# Editing a nanobody against a tetratricopeptide repeat protein

The target, a tetratricopeptide repeat protein from Cellvibrionaceae: MELKILIEEADRFYKLGLLSDAEGKYRKIIEKYPDYYEAWLKMGNIFIRTDQLDAAVLAYETCTAQAPEDVRCWNNLALARVKQGVHTLDNGKSKVLVGTQAYMDLDEFQVKLIKILSSE

The starting nanobody: QVQLVESGGGLVQAGGSLRLACIASGRTSSLRVSAWFRQAPGKEREFVAAILLILGITYYGESVKGRFTISRDNAKNTVYLQMNRLKPEDTAVYFCAARESHIGPNDKPSEYDFWGQGTQVTVSS

Predicted complex (target, then binder):
Amino acid sequence: MELKILIEEADRFYKLGLLSDAEGKYRKIIEKYPDYYEAWLKMGNIFIRTDQLDAAVLAYETCTAQAPEDVRCWNNLALARVKQGVHTLDNGKSKVLVGTQAYMDLDEFQVKLIKILSSE
Amino acid sequence: QVQLVESGGGLVQAGGSLRLACIASGRTSSLRVSAWFRQAPGKEREFVAAILLILGITYYGESVKGRFTISRDNAKNTVYLQMNRLKPEDTAVYFCAARESHIGPNDKPSEYDFWGQGTQVTVSS
Repeated sequence: MELKILIEEADRFYKLGLLSDAEGKYRKIIEKYPDYYEAWLKMGNIFIRTDQLDAAVLAYETCTAQAPEDVRCWNNLALARVKQGVHTLDNGKSKVLVGTQAYMDLDEFQVKLIKILSSE
Repeated sequence: QVQLVESGGGLVQAGGSLRLACIASGRTSSLRVSAWFRQAPGKEREFVAAILLILGITYYGESVKGRFTISRDNAKNTVYLQMNRLKPEDTAVYFCAARESHIGPNDKPSEYDFWGQGTQVTVSS
């Protein structure tokens, strides 16, 4: 009963788009009920929407460790890691001059990864 | 490698407060969880608190919940334990521990890769 109340409260903030408040509520759930894997999934989703990519990956990895049969944990982890690849290529592009073949090669590969993320 | 150094221990009257610090040095960017354990003479090490260093999520042993607060300053590679309303039964050597995996139980000493030397906390009645 206590867990259900906490989930309902957290889900309400999430649905309203109040992501900072929702994150705080899911953190409390995780602190009290660390094995409730769906809170880790929701935390990962919030971290994606707030551009906290490394935190998202850690949350989804915890989700996959606790519920290896839940496809959502695996799919979201995979998408988060592709997004990390996009950011890696951003870093690579910042180390070479715009207009060079090296820049164009990195950009071309990055475009392919971005297409994967947008095609769900 | 990673080294952990504790500070802030000492003698305090019951009801008082102390703040312990654990400073990490070496390859600290790989650390994911930091924790405090304590050991009184003749007893096994007891879990006190843990913090997930990236996420900031905290866990506490039942005997300290509500009185102790773990926190971190990742820029300084430092983890703190604020101990309030201290009791004589809090008397122990307090050890800082850290590990590189964020997965697994946080309250088991065997899960931790790196350990400090310990700092004595003594609470007089």

The site is mostly helical. The nanobody's CDR2 loop meets a hydrophobic patch formed by the target's Trp40, Phe47, Ala55 and Leu58, and reaches across to its Arg27, Ile30, Glu31 and Pro34. CDR3 lies against the target's Leu58, Glu61 and Ala65. Nanobody numbering is sequential, not an antibody scheme.

All structures and binding effects here, however plausible, are computed and not measured. Each design edits the baseline, the best nanobody so far.

## Tyrosine 59 to phenylalanine, glutamate 111 to lysine

The nanobody's Tyr59 rests on the target's Glu31 and Pro34, while Glu111 in CDR3 makes no lasting contact. The variant's predicted binding outperforms the start, and both edits enter the baseline.

Phe59 meets the target's Ile30 and Pro34, and the nanobody's Leu52 gains contact with the target's Trp40. Losing the hydroxyl may let the ring settle against nonpolar neighbours. Lys111 stays out of the interface, although its charge could contribute.

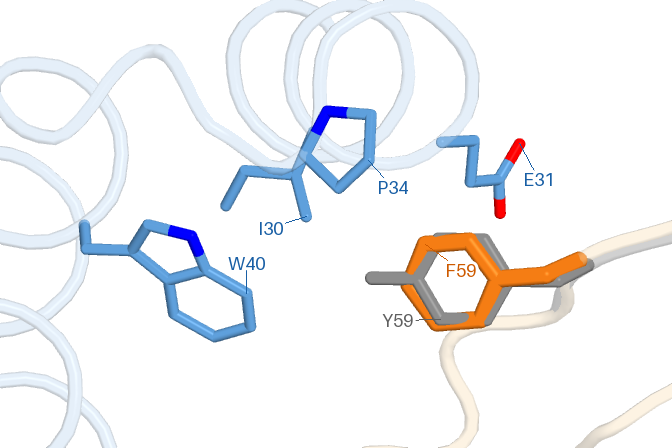
Tyrosine 59 to phenylalanine, with the old side chain gray, the new one orange, and the target's Ile30, Glu31, Pro34 and Trp40 blue. Each close-up shows one of several predicted models, with close polar atoms joined by dashes; the discussion ignores those that don't recur across predictions.

## Leucine 55 to phenylalanine, glycine 56 to aspartate

The nanobody's Leu55 touches the target's Phe47 and Ala55 and makes a backbone hydrogen bond to Arg27, which Gly56 only grazes. With these edits, the modelled complex seems more tightly bound, and both are kept.

Phe55 gives up that bond but spans the target's Trp40, Phe47, Leu58 and Ala59, so the ring probably fills the patch better. Asp56 only brushes the target's Arg27 and Glu31. The nanobody's Thr58 gains hydrogen bonds to Glu31, while its Phe59 leaves Pro34.

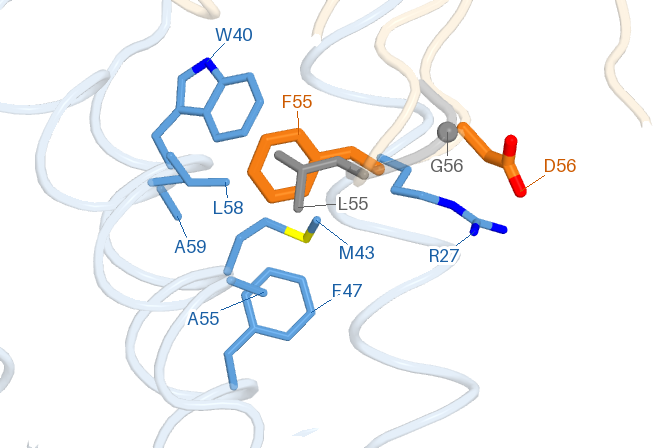
Leucine 55 to phenylalanine and glycine 56 to aspartate, with the target's Arg27, Trp40, Phe47, Leu58 and Ala59.

## Arginine 32 to tyrosine, phenylalanine 59 to proline

Arg32 in CDR1 grazes the target's Leu58, and the nanobody's Phe59 now lies on Ile30 and Glu31. Relative to the baseline, these edits make a far poorer predicted binder.

Tyr32 rests against the target's Leu58, but Pro59 loses Ile30 and hardly reaches Glu31. Proline removes the aromatic ring and restricts the backbone, and either effect could outweigh the new contact.

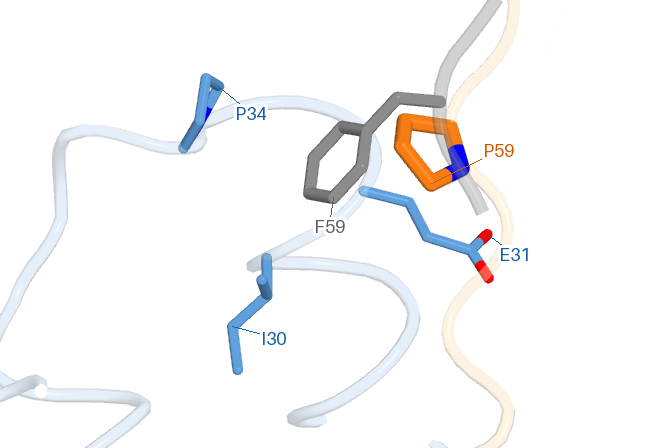
Phenylalanine 59 to proline, with the target's Ile30, Glu31 and Pro34.

## Isoleucine 54 to tyrosine, phenylalanine 55 to glutamine

The nanobody's Ile54 touches the target's Leu58, and Phe55 covers the hydrophobic patch. Predicted affinity goes down.

Tyr54 adds contacts with the target's Asp54 and Ala55. Gln55 makes a backbone hydrogen bond to Arg27 but retains only Phe47 from the patch, and the nanobody's Thr58 loses its bonds to Glu31. A polar amide is probably a poor substitute for a ring on this surface.

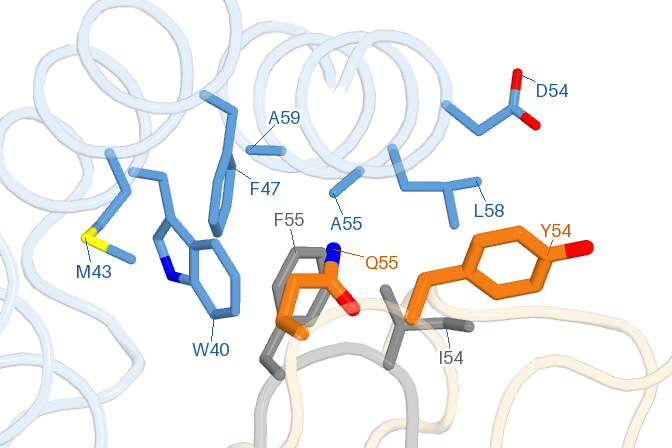
Isoleucine 54 to tyrosine and phenylalanine 55 to glutamine, with the target's Trp40, Phe47, Asp54, Ala55 and Leu58.

## Arginine 32 to glutamine, phenylalanine 55 to leucine

The nanobody's Arg32 skims the target's Leu58, while Phe55 contacts Trp40, Phe47, Leu58 and Ala59. The edits leave the nanobody a much weaker binder in the prediction.

Gln32 stays marginal. Leu55 still covers much of the patch, trading the target's Ala59 for Ala55 and regaining the backbone bond to Arg27, which the nanobody's Ile57 no longer touches. These modest shifts do not explain so large a drop.

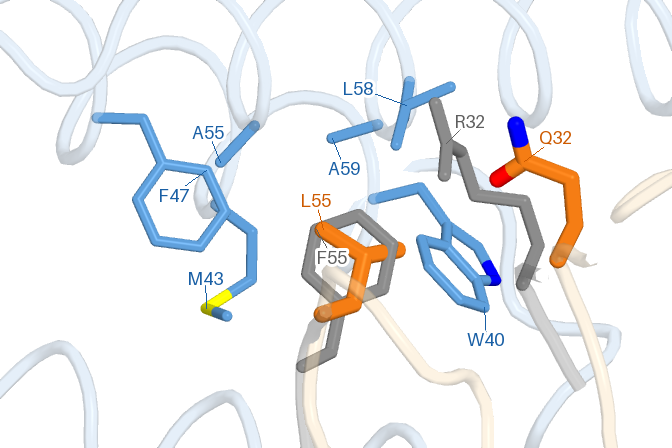
Phenylalanine 55 to leucine and arginine 32 to glutamine, with the target's Trp40, Phe47, Ala55, Leu58 and Ala59.

## Threonine 58 to valine, histidine 102 to asparagine

The nanobody's Thr58 hydrogen-bonds to the target's Glu31 through backbone and side chain. His102 in CDR3 lies on the target's Leu58 and Glu61, bonding to the backbone of the first and to the second. The variant's computed binding falls far below the baseline's.

Val58, lacking a hydroxyl, keeps only the backbone bond. Asn102 exchanges all the histidine's contacts for a hydrogen bond to the target's Thr62, and the nanobody's Ile103 leaves Glu61. The likely cost is an imidazole that supplies both packing and polar bonds, though valine may share the blame.

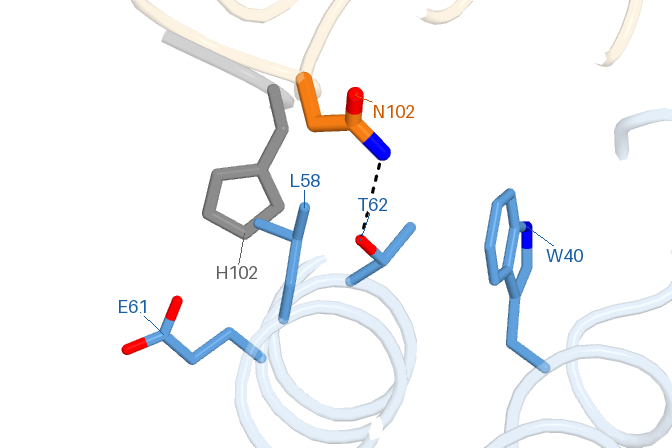
Histidine 102 to asparagine, with the target's Trp40, Leu58, Glu61 and Thr62.

## Arginine 32 to glutamine, phenylalanine 59 to tyrosine

The nanobody's Arg32 is at the edge of the target's Leu58, and Phe59 sits on Ile30 and Glu31. With these edits, the modelled complex seems far more loosely bound.

No reliable pose emerges, so contacts offer no explanation. The starting nanobody accommodates Tyr59, and both designs with Gln32 fare very badly, which casts suspicion on glutamine without isolating it.

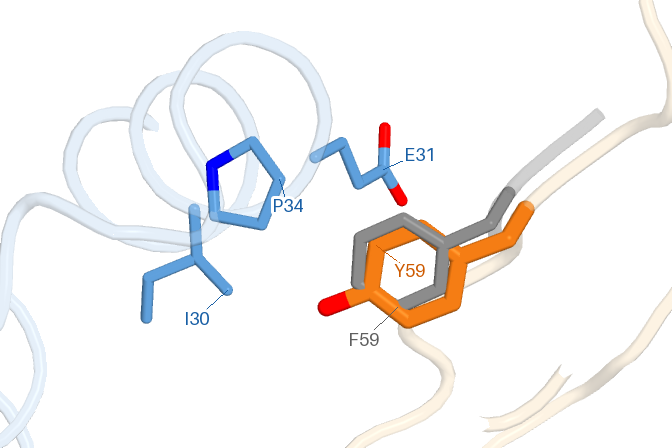
Phenylalanine 59 to tyrosine, with the target's Ile30, Glu31 and Pro34.

## Aspartate 56 to threonine, phenylalanine 59 to tryptophan

The nanobody's Asp56 brushes the target's Arg27 and Glu31, and Phe59 contacts Ile30 and Glu31. These edits make a far poorer predicted binder than the baseline.

The nanobody cannot be placed with confidence. Tryptophan may be too bulky here, or the β-branched threonine may strain a loop position that accepts glycine and aspartate.

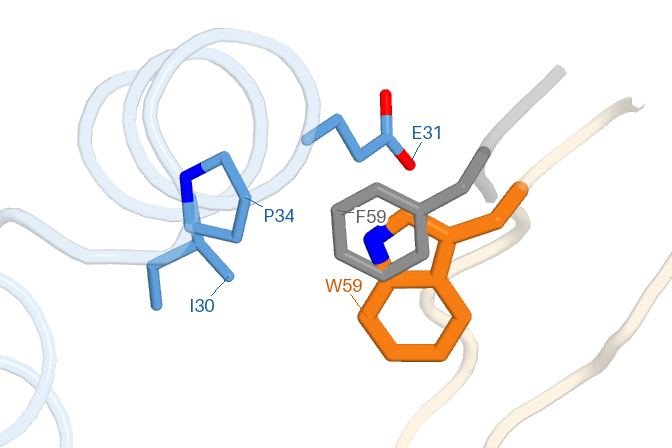
Phenylalanine 59 to tryptophan, with the target's Ile30, Glu31 and Pro34.

## Isoleucine 57 to tryptophan, phenylalanine 59 to leucine

The nanobody's Ile57 nestles among the target's Arg27, Ile30, Glu31 and Trp40, sharing Ile30 and Glu31 with Phe59. Predicted affinity goes down sharply.

The binding geometry is unresolved. An indole could crowd the space that isoleucine occupies, while leucine offers less flat surface than phenylalanine.

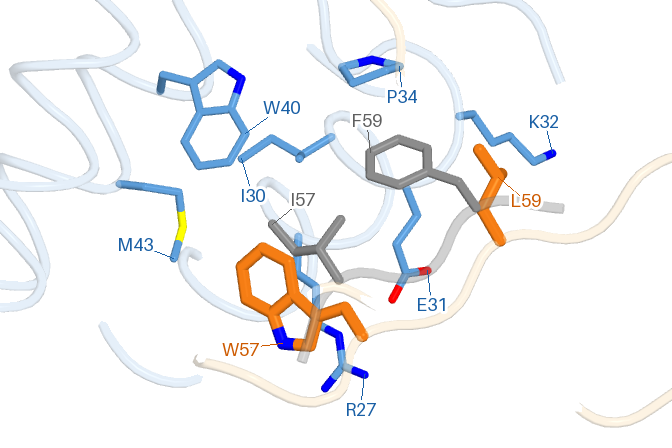
Isoleucine 57 to tryptophan and phenylalanine 59 to leucine, with the target's Arg27, Ile30, Glu31, Pro34 and Trp40.

## Isoleucine 57 to tyrosine, phenylalanine 59 to valine

The same two nanobody residues, which together cover the target's Ile30 and Glu31, are edited again. The result is expected to be a much weaker binder.

There is no trustworthy pose to inspect. Moving the ring from position 59 to 57 apparently fails to preserve the fit, but either edit could be responsible.

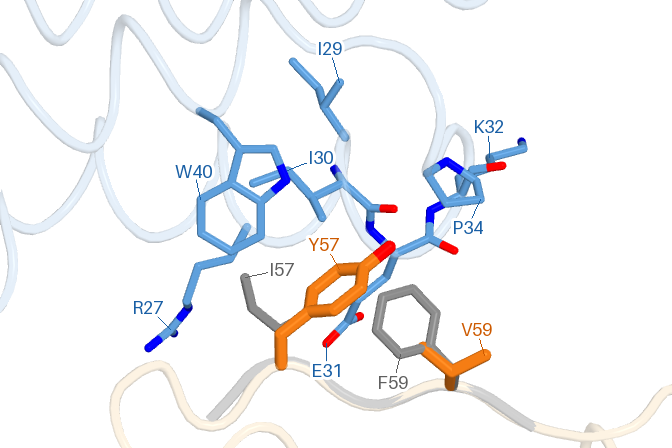
Isoleucine 57 to tyrosine and phenylalanine 59 to valine, laid onto the earlier design's pose, with the target's Arg27, Ile30, Glu31, Pro34 and Trp40.

## Isoleucine 54 to valine, asparagine 106 to tyrosine

The nanobody's Ile54 rests on the target's Leu58, and Asn106 in CDR3 has no stable partner on the target. The variant's predicted binding outperforms the baseline, and both edits are carried forward.

Val54 touches the target's Ala55 as well as Leu58, and the nanobody's Ile103 gains Thr62. The shorter side chain may let CDR2 sit closer. Tyr106 makes no lasting contact but could influence the shape of CDR3, so the credit cannot be divided.

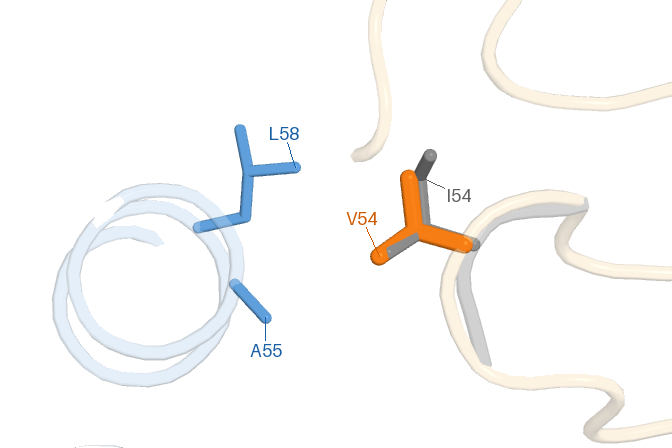
Isoleucine 54 to valine, with the target's Ala55 and Leu58.

## Phenylalanine 55 to leucine, tyrosine 106 to valine

The nanobody's Phe55 spans the target's Trp40, Phe47, Leu58 and Ala59, while Tyr106 lies outside the interface. With these edits, the modelled complex seems more loosely bound.

Leu55 again trades the target's Ala59 for Ala55 and bonds to Arg27, while the nanobody's Ile57 loses Arg27 and Glu31. Val106 finds no steady contact. Three differently paired comparisons now favor phenylalanine over leucine, suggesting that the ring matters more than the backbone bond.

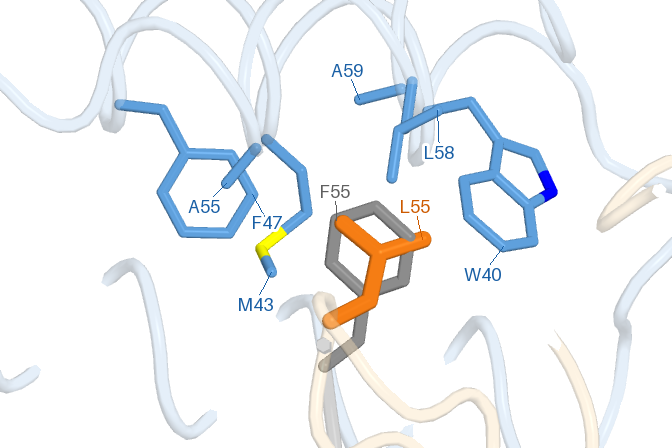
Phenylalanine 55 to leucine, with the target's Trp40, Phe47, Ala55, Leu58 and Ala59.

## Isoleucine 57 to phenylalanine, isoleucine 103 to leucine

The nanobody's Ile57 contacts the target's Arg27, Ile30, Glu31 and Trp40, and Ile103 lies along Glu61, Thr62 and Ala65. These edits make a far poorer predicted binder than the baseline.

Phe57 reaches the target's Met43 but loses Glu31, and the nanobody's Leu52 comes away from Trp40. Leu103 loses the target's Glu61. Every aromatic tried at position 57 accompanies a large drop, which suggests crowding, although none is tested alone.

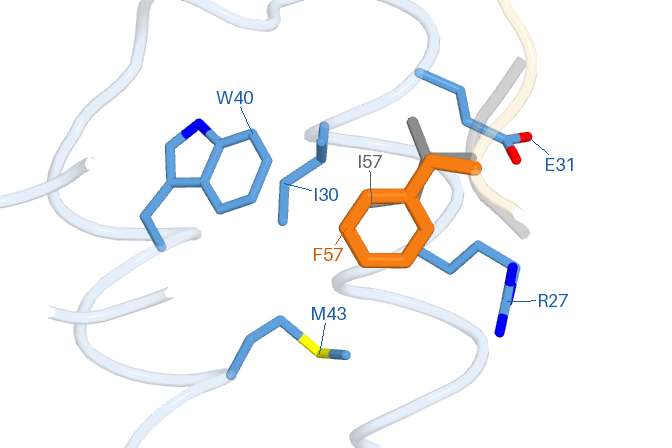
Isoleucine 57 to phenylalanine, with the target's Arg27, Ile30, Glu31, Trp40 and Met43.

## Arginine 32 to lysine, threonine 58 to serine

The nanobody's Arg32 grazes the target's Leu58, and Thr58 hydrogen-bonds to Glu31. Predicted affinity stays about the same, and the baseline is unchanged.

Lys32 keeps the positive charge and lies against the target's Leu58. Ser58 retains only the backbone bond to Glu31. Unless the edits offset each other, the side-chain bond is dispensable, which points toward His102 as the main loss in the earlier valine and asparagine design.

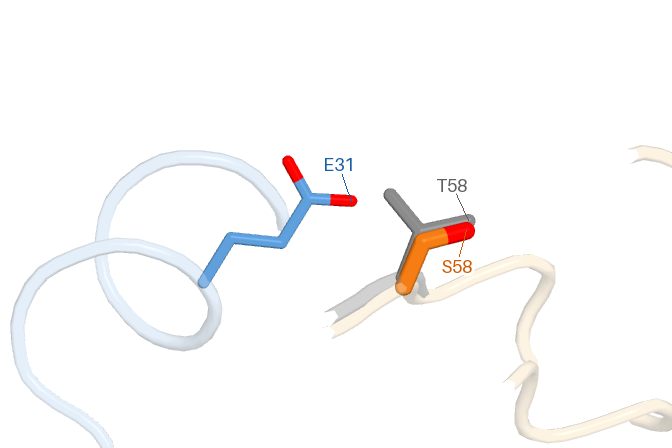
Threonine 58 to serine, with the target's Glu31.

## Valine 54 to threonine, phenylalanine 55 to histidine

The nanobody's Val54 touches the target's Ala55 and Leu58, beside Phe55 on the hydrophobic patch. The edits leave the nanobody a much weaker binder in the prediction.

Its placement is uncertain. Both edits roughly preserve shape while adding polarity, and burying polar atoms against this patch is probably costly.

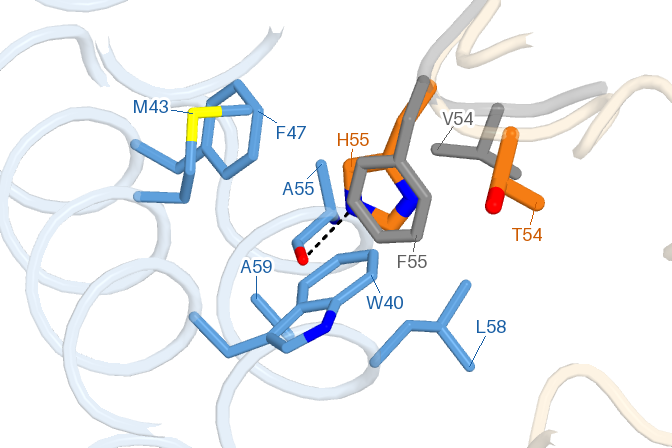
Valine 54 to threonine and phenylalanine 55 to histidine, with the target's Trp40, Phe47, Ala55, Leu58 and Ala59.

## Arginine 32 to isoleucine, histidine 102 to tryptophan

The nanobody's Arg32 skims the target's Leu58, while His102 rests on and hydrogen-bonds to Leu58 and Glu61. The variant's computed binding falls far below the baseline's.

No dependable pose is found. Tryptophan is larger and has only one ring nitrogen, so it probably cannot reproduce histidine's bonds. Losing the charge at position 32 may also matter.

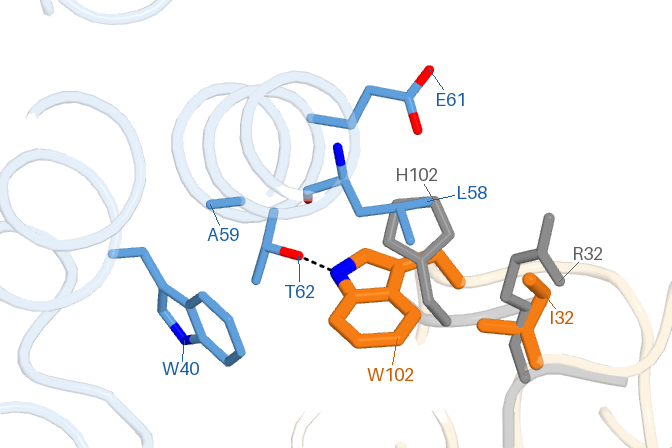
Histidine 102 to tryptophan and arginine 32 to isoleucine, with the target's Trp40, Leu58, Glu61 and Thr62.

## What this target wants from a binder

The best design carries Val54, Phe55, Asp56, Phe59, Tyr106 and Lys111. It is predicted to bind far better than the start, with a confidently modelled interface.

Its sequence: QVQLVESGGGLVQAGGSLRLACIASGRTSSLRVSAWFRQAPGKEREFVAAILLVFDITFYGESVKGRFTISRDNAKNTVYLQMNRLKPEDTAVYFCAARESHIGPYDKPSKYDFWGQGTQVTVSS

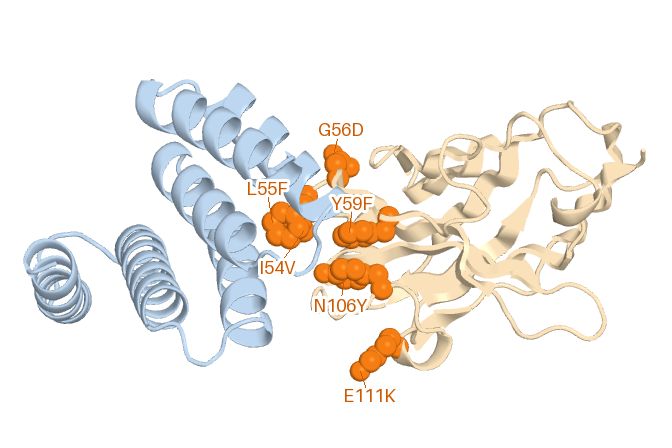
The final complex, with the target pale blue, the nanobody pale orange, and side chains that differ from the start as orange spheres.

The predictions favor a hydrophobic CDR2, though paired edits make each preference an inference. Position 55 suits phenylalanine, spread over the target's Trp40, Phe47, Leu58 and Ala59, with a small nonpolar valine at 54 and Leu52 alongside. Toward the target's Ile30 and Glu31, the preferred arrangement is isoleucine at 57, phenylalanine at 59 and a backbone hydrogen bond from threonine or serine at 58.

In CDR3, the predictions favor His102, which combines packing with hydrogen bonds to the target's Leu58 and Glu61, and Ile103 along the same helix. Arginine or lysine is preferred at nanobody position 32 despite its limited contact. Asp56, Tyr106 and Lys111 arrive with improvements but have no clear interface role.

The edits to avoid, on these predictions, are polar side chains at nanobody positions 54 and 55, aromatic rings at 57, neutral residues at 32, and replacements for Phe59 or His102.